# A nanobody against a HigA family antidote protein

The target is an addiction module antidote protein of the HigA family, from Mycobacteriales.

Target sequence: MATSGTREPIHPGFVLRTEFLEPLGITAYALGRAIGVDLRRVYAIVKEERTISVDTGLRLSRALGVDQMYWINLQARYDAQVAAEELTDELNSIECLIAK

Starting nanobody, numbered sequentially along the chain: QVQLVESGGGLVQAGGSLRLSCAASGIEFPGAMMAWYRQDPGKQRALVARITSAGYTEYDDSVKGRFTISRDNAKNTVHLQMNSLKPEDTAVYYCNAFGFMTQQEYWGQGTQVTVSS

Predicted structure:
Amino acid sequence: MATSGTREPIHPGFVLRTEFLEPLGITAYALGRAIGVDLRRVYAIVKEERTISVDTGLRLSRALGVDQMYWINLQARYDAQVAAEELTDELNSIECLIAK
Amino acid sequence: QVQLVESGGGLVQAGGSLRLSCAASGIEFPGAMMAWYRQDPGKQRALVARITSAGYTEYDDSVKGRFTISRDNAKNTVHLQMNSLKPEDTAVYYCNAFGFMTQQEYWGQGTQVTVSS
């Protein structure tokens, strides 16, 4: 039986591959050279096997002409979604300390 | 203001077909990934199908070959053609959008699909 009730978070590597590299005809090799990041790290990100570090994210934003926080925010959103799925019961048990 | 409005749900006999539609407004639709999720009572929403801005599709294994997601960027709509329906397809179906440039996720109100035996 497939996993039920689980959202599928969007990995930043999926966005990099499908919305930037493929449409623009940019190879992982060319990207790695342009941003000074090891080719194996670029491939791992594109395969959705590796996180985008802050350093790499800033380099990607510069090379791809997006806001400097673009990749940083996207990675944080992904990490939060993955963590929230694992922590649902614990998070639901936390009482909000802020009055309405 | 972003709105996603689903339609096309209803009651259908097993083996029948339905076509769900989702009209999007207030979003840069061509730059969004669109999806259909389902929700069973007491469970979290589960991905049924998604379609990228470039048109690549992905389906849950249980619906492959029976369901087809498509998009019409001219009309800002996404569709789910549901063929060979089974009672286990009964659920509330939600339209979902993720805007790549805004990094914002949006949900519709949901539409009930009920498949009777």

Every structure and every effect on binding here is a computational prediction, not a measurement.

## CDR2 and CDR3 on the target's helices

Would the binder be predicted to hold on more firmly with R50→L + T52→D? No, less firmly. Binder R50 grazes target E8 and I10, while T52 packs against target F14. The variant has no reliable pose, but a carboxylate is plausibly a poor neighbour for that aromatic ring.

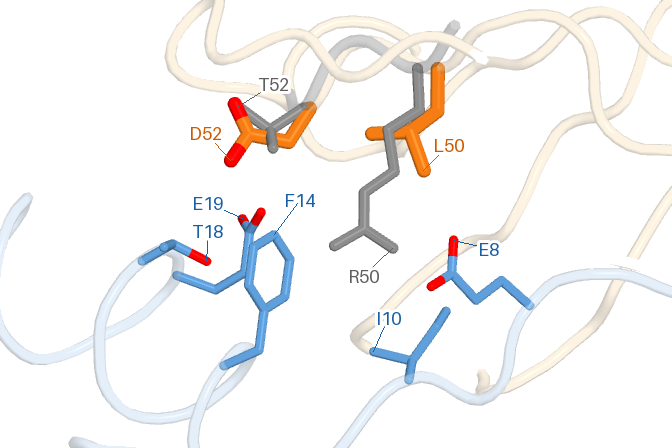
T52→D and R50→L near target E8, I10 and F14, with old side chains gray, new ones orange and target residues blue. In every panel, a dashed line is a polar contact in that particular model; the text goes by what most predictions agree on, which may be fewer bonds.

What does S53→Y + E58→R do to predicted affinity? It lowers it. Binder S53 hydrogen-bonds to target E19, and E58 sits near the like-charged target E8. The new pose is uncertain, though tyrosine may be too long to reproduce serine's bond.

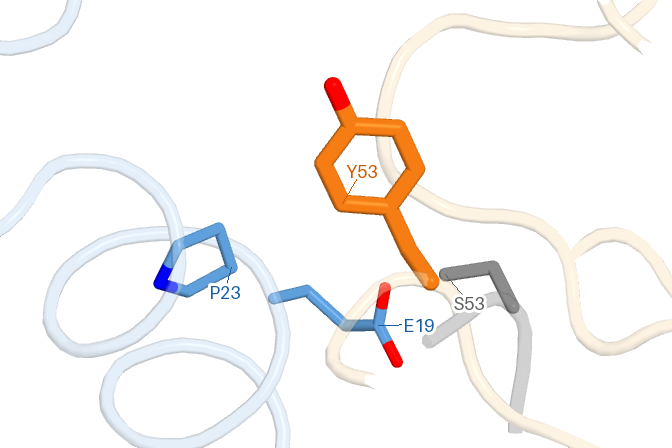
S53→Y beside target E19 and P23.

Does R50→Q + A54→G + F100→D + E105→I push modelled affinity up or down? Down, with no dependable pose. Binder R50 and A54 make only light contacts, but F100 packs on target V15 and E19, and E105 forms salt bridges with target R7 and R77. An acid beside E19 and the loss of those bridges are both suspects.

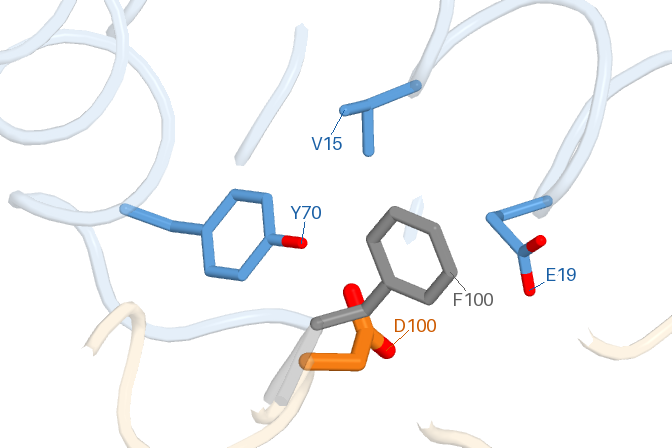
F100→D, laid onto the earlier pose, near target V15, E19 and Y70.

Does E28→I + Q103→L make the predicted association less stable? Yes, and the pose becomes uncertain. Binder E28 has no steady contact, whereas Q103 packs on target Y70 and L74 and hydrogen-bonds to their backbone. Leucine's side chain cannot make such bonds, which may explain the decline.

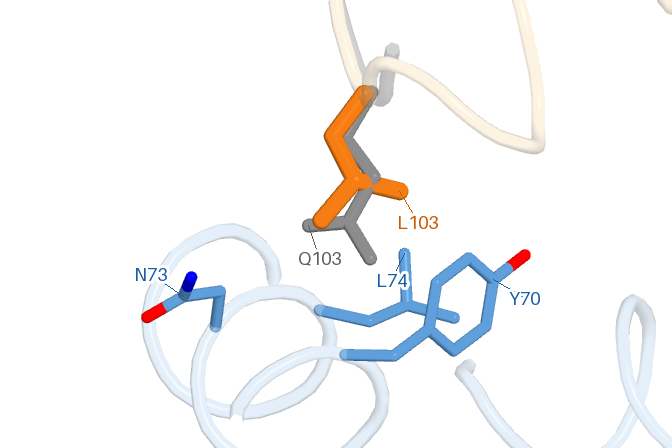
Q103→L near target Y70, N73 and L74.

With R50→H + Y56→G + F100→L + E105→F, should we expect a firmer hold? No, a looser one. Binder Y56 only brushes target E22, but R50, F100 and the salt-bridging E105 change too. Without a trustworthy pose, we cannot apportion the blame.

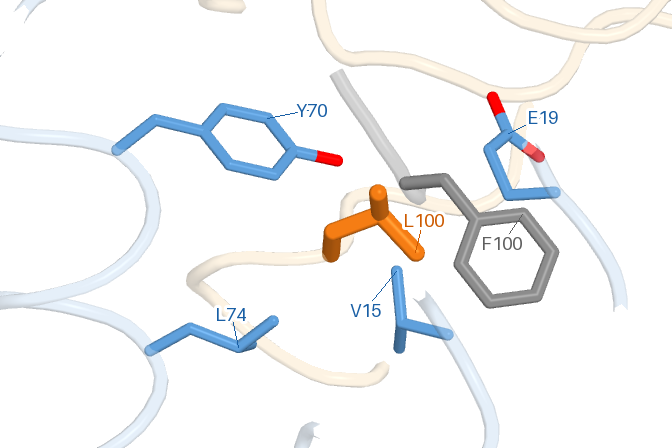
F100→L near target V15, E19, Y70 and L74.

How does computed affinity respond to F98→Y + E105→R? It falls, and the binder cannot be placed with confidence. Binder F98 packs on target I10, L74 and R77, where a hydroxyl may be awkward. Reversing the charge at 105 could also repel target R7 and R77.

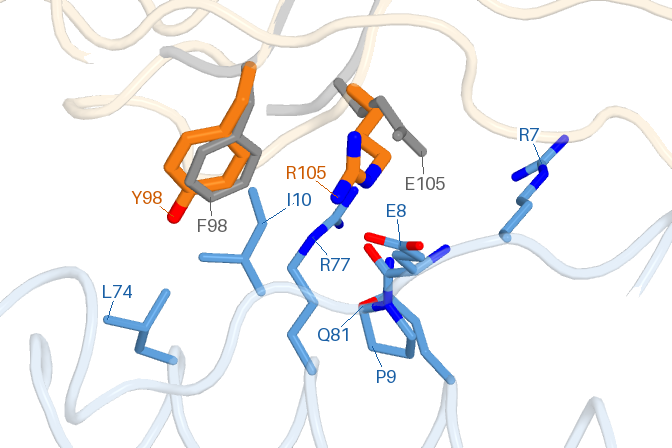
E105→R and F98→Y, laid onto the earlier pose, near target R7, I10, L74 and R77.

Which way does Y56→F + F98→Y + F100→T + E105→V move predicted affinity? Neither way, it seems, although the pose shifts. Binder F56 still brushes target E22, Y98 makes only light contact, and V105 trades salt bridges for packing on target R7. Meanwhile T100 hydrogen-bonds to target E19 and keeps its backbone bond to Y70. Gains and losses may cancel, so the starting nanobody remains the best design so far.

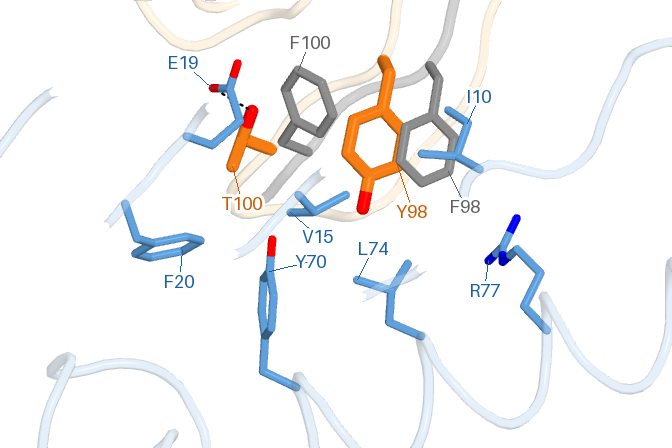
F100→T and F98→Y near target I10, E19, F20, Y70 and L74.

Is the modelled complex less stable with S53→N + A54→G? Yes, and its pose is unclear. Both binder residues originally meet target E19, A54 only faintly. Asparagine may miss serine's bonding geometry, or glycine may loosen the loop.

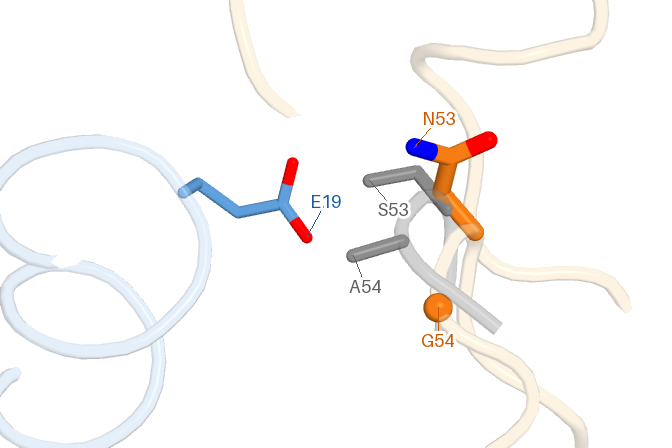
S53→N and A54→G beside target E19.

Would T52→L + Q103→I tighten the predicted grip? No, it slackens, leaving no reliable pose. Leucine adds bulk against target F14, and isoleucine removes the amide that bonds to the backbone of target Y70 and L74. Either could be responsible.

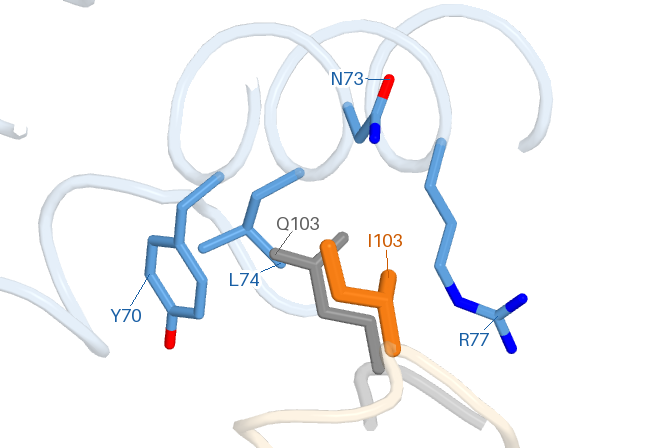
Q103→I near target Y70, N73, L74 and R77.

What does M101→L alone do to expected affinity? It lowers it, and the pose is no longer dependable. Binder M101 only skims target V66 and Y70, so the contacts do not explain this result.

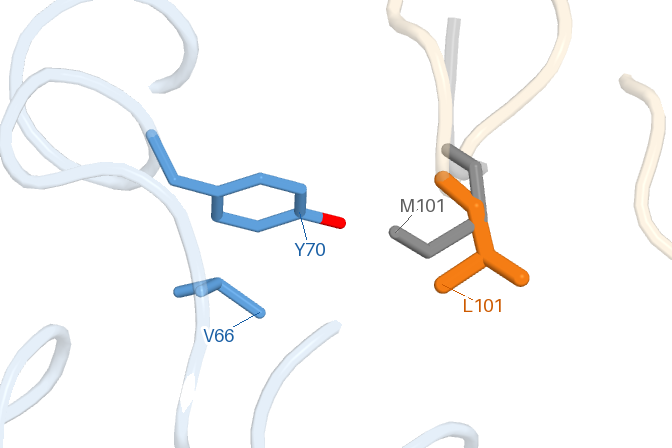
M101→L beside target V66 and Y70.

Does S53→K send predicted affinity up or down? It stays about level. The hydrogen bond to target E19 becomes a salt bridge, while binder Y37 loses its packing on target R7. A surface salt bridge need not beat a hydrogen bond, since both partners compete with water.

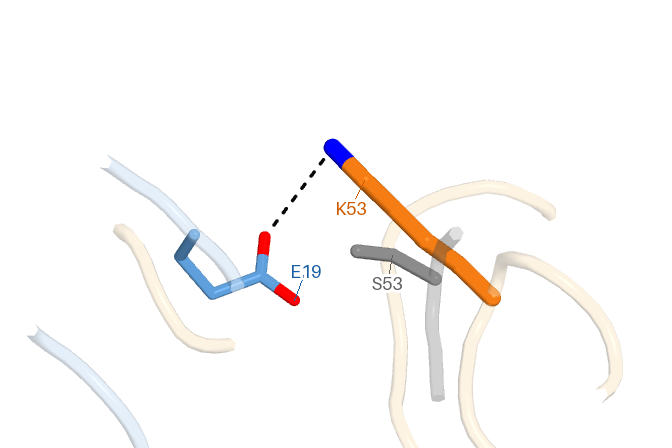
S53→K beside target E19.

Does T52→L + F98→L destabilize the computed association? Yes, and no clear pose emerges. Leucine may crowd target F14 at position 52, yet cover less of target I10, L74 and R77 than phenylalanine does at 98.

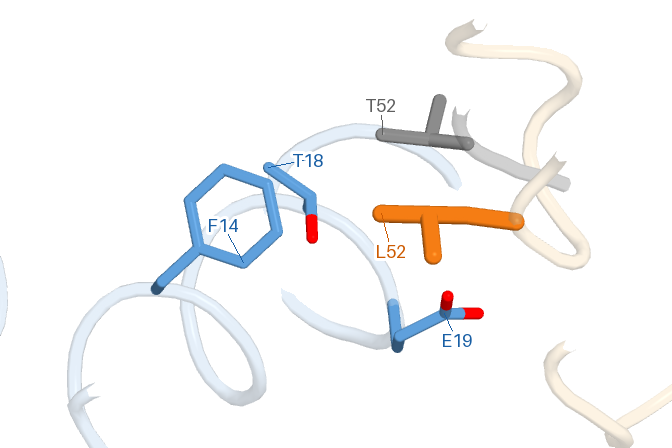
T52→L near target F14, T18 and E19.

Would the modelled binder hold more firmly with F100→V? Yes, far more firmly, and this becomes the best design so far. Valine gives up target V15 but keeps the packing on E19 and the backbone bond to Y70. Binder R50 now packs on target F14, S53 adds a backbone hydrogen bond to E19, and E58 no longer sits close to target E8. A compact, beta-branched residue probably lets the loops seat better. Threonine brought similar contacts without a net gain, but it came with other mutations.

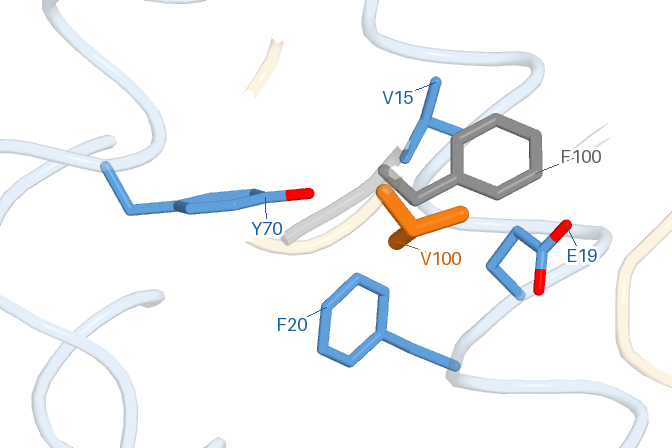
F100→V near target V15, E19, F20 and Y70.

## The surface around target F14

On this V100 background, what does R50→N + T52→S do to predicted affinity? Nothing meaningful. Binder position 50 switches from target F14 to I10, serine still packs on F14, and F98 loses I10. Binder E58 gains a salt bridge with target R17 but approaches the like-charged target E48. These look like even trades, and the variant is set aside.

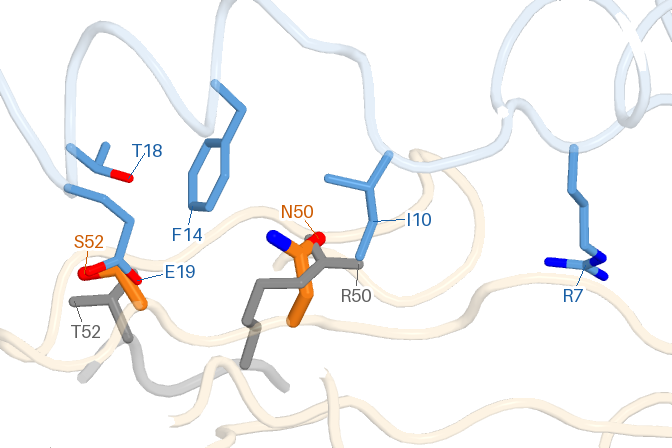
R50→N and T52→S near target I10, F14 and T18.

Up or down for modelled affinity with Y56→L + E58→L + F98→G + Q103→L? Far down, with no credible pose. In the best design so far, binder Y56 packs on target T18 and E58 on target F14. The likelier costs lie in CDR3, where glycine strips away the ring against target I10, L74 and R77, and leucine forfeits the bond to target Y70.

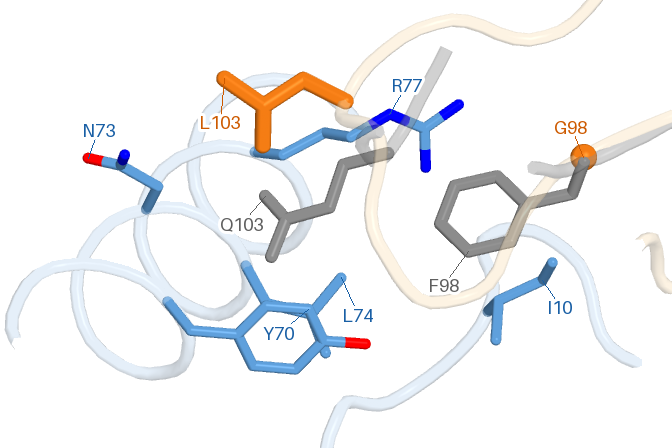
Q103→L and F98→G, laid onto the earlier pose, near target I10, Y70, L74 and R77.

Does Y56→T + E58→R make the predicted complex less stable? No, more stable, and both mutations are carried forward. Binder T56 only grazes target T18 and E22. R58 keeps the packing on target F14 and forms a salt bridge with target E48, despite the nearby target R17. Framework residues Q44, R45 and A46 also engage target G5 and R7. The bridge may help, but E58→R fared worse alongside S53→Y, so context matters.

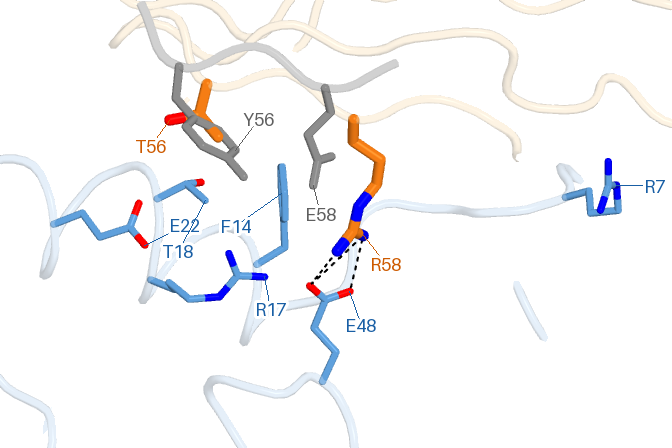
E58→R and Y56→T near target F14, R17, T18, E22 and E48.

Should M33→I + T52→A + S53→T + R58→K give a firmer predicted hold? Yes, and this variant is now the best design so far. Binder I33 keeps target I10, F14 and E19 while releasing V15, and A52 packs on target T18 as well as F14. T53 retains both hydrogen bonds to target E19 and adds packing. K58 keeps the bridge to target E48 without the close approach to R17. Binder T56 and E105 also gain hydrogen bonds to target E22 and Q81, respectively. No single mutation can take the credit.

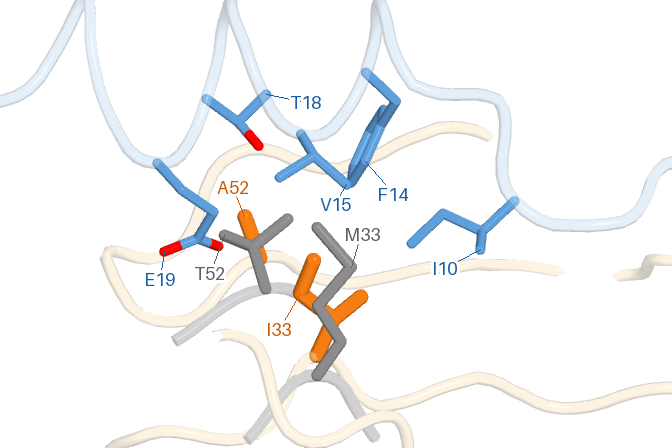
M33→I and T52→A near target I10, F14, V15, T18 and E19.

## The CDR2 tip and target E19

What happens to computed affinity with T53→Y? It drops. The backbone bond to target E19 survives, but the side-chain bond and packing vanish, and binder K58 leaves target F14. This suggests that a short hydroxyl-bearing side chain reaches E19 in a way the bulky phenol cannot.

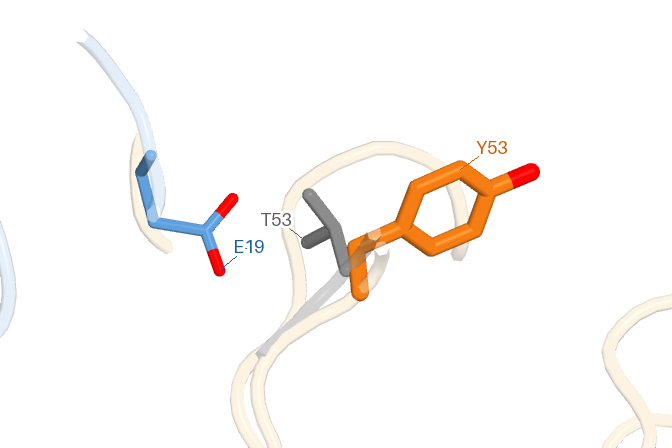
T53→Y beside target E19.

Does A52→N + F98→Y move predicted affinity up or down? Sharply down. Binder N52 adds hydrogen bonds to target T18 and E19, and Y98 keeps the packing on target I10 and L74. However, binder T56 loses target T18 and E22, and K58 loses target F14. Asparagine may displace CDR2, though the tyrosine could also contribute. Extra hydrogen bonds guarantee nothing when their neighbours lose contact.

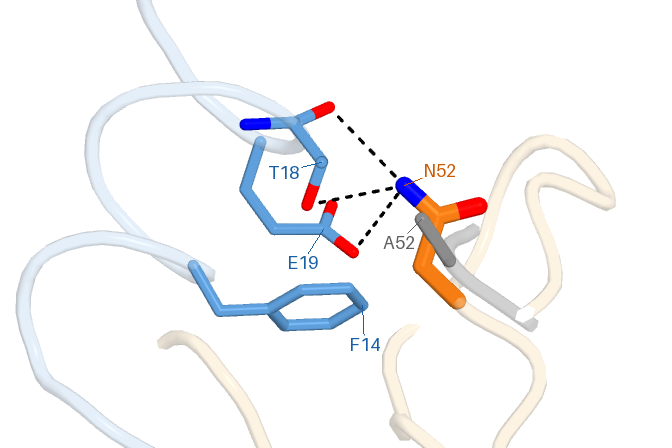
A52→N near target F14, T18 and E19.

## The whole interface

The best design overall carries M33→I + T52→A + S53→T + Y56→T + E58→K + F100→V. It is predicted to bind far better than the start, with a confidently modelled interface.

Final sequence: QVQLVESGGGLVQAGGSLRLSCAASGIEFPGAIMAWYRQDPGKQRALVARIATAGTTKYDDSVKGRFTISRDNAKNTVHLQMNSLKPEDTAVYYCNAFGVMTQQEYWGQGTQVTVSS

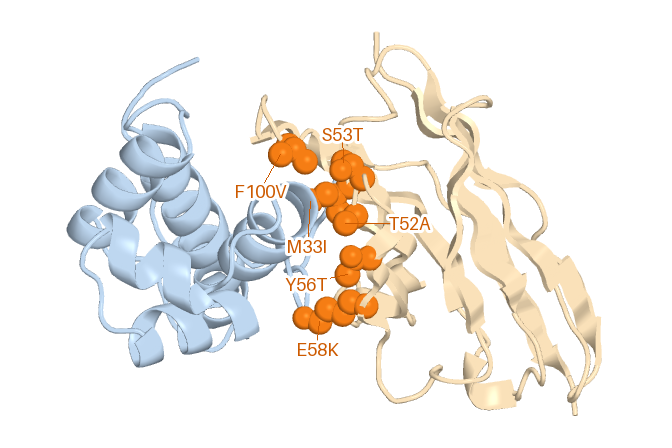
The final complex, with the target pale blue, the binder pale orange and side chains that differ from the start as orange spheres.

The predictions favor compact side chains against target F14, T18 and E19: isoleucine at binder position 33, alanine at 52, threonine at 53 and valine at 100. V100 has the clearest support, having improved the prediction on its own. At the edge, they favor T56 bonding to target E22 and a positive residue at 58 facing target E48.

They also favor keeping binder F98 on target I10 and L74, Q103 bonded to the backbone of target Y70, and E105 paired with target R77, while framework residues 44 to 47 hold the target's N-terminal loop. They disfavor tyrosine at 53 and leucine at 101. On the weaker evidence of combined mutations, they also discourage leucine, aspartate or asparagine at 52, aliphatic replacements at 103, and shrinking the side chain at 98.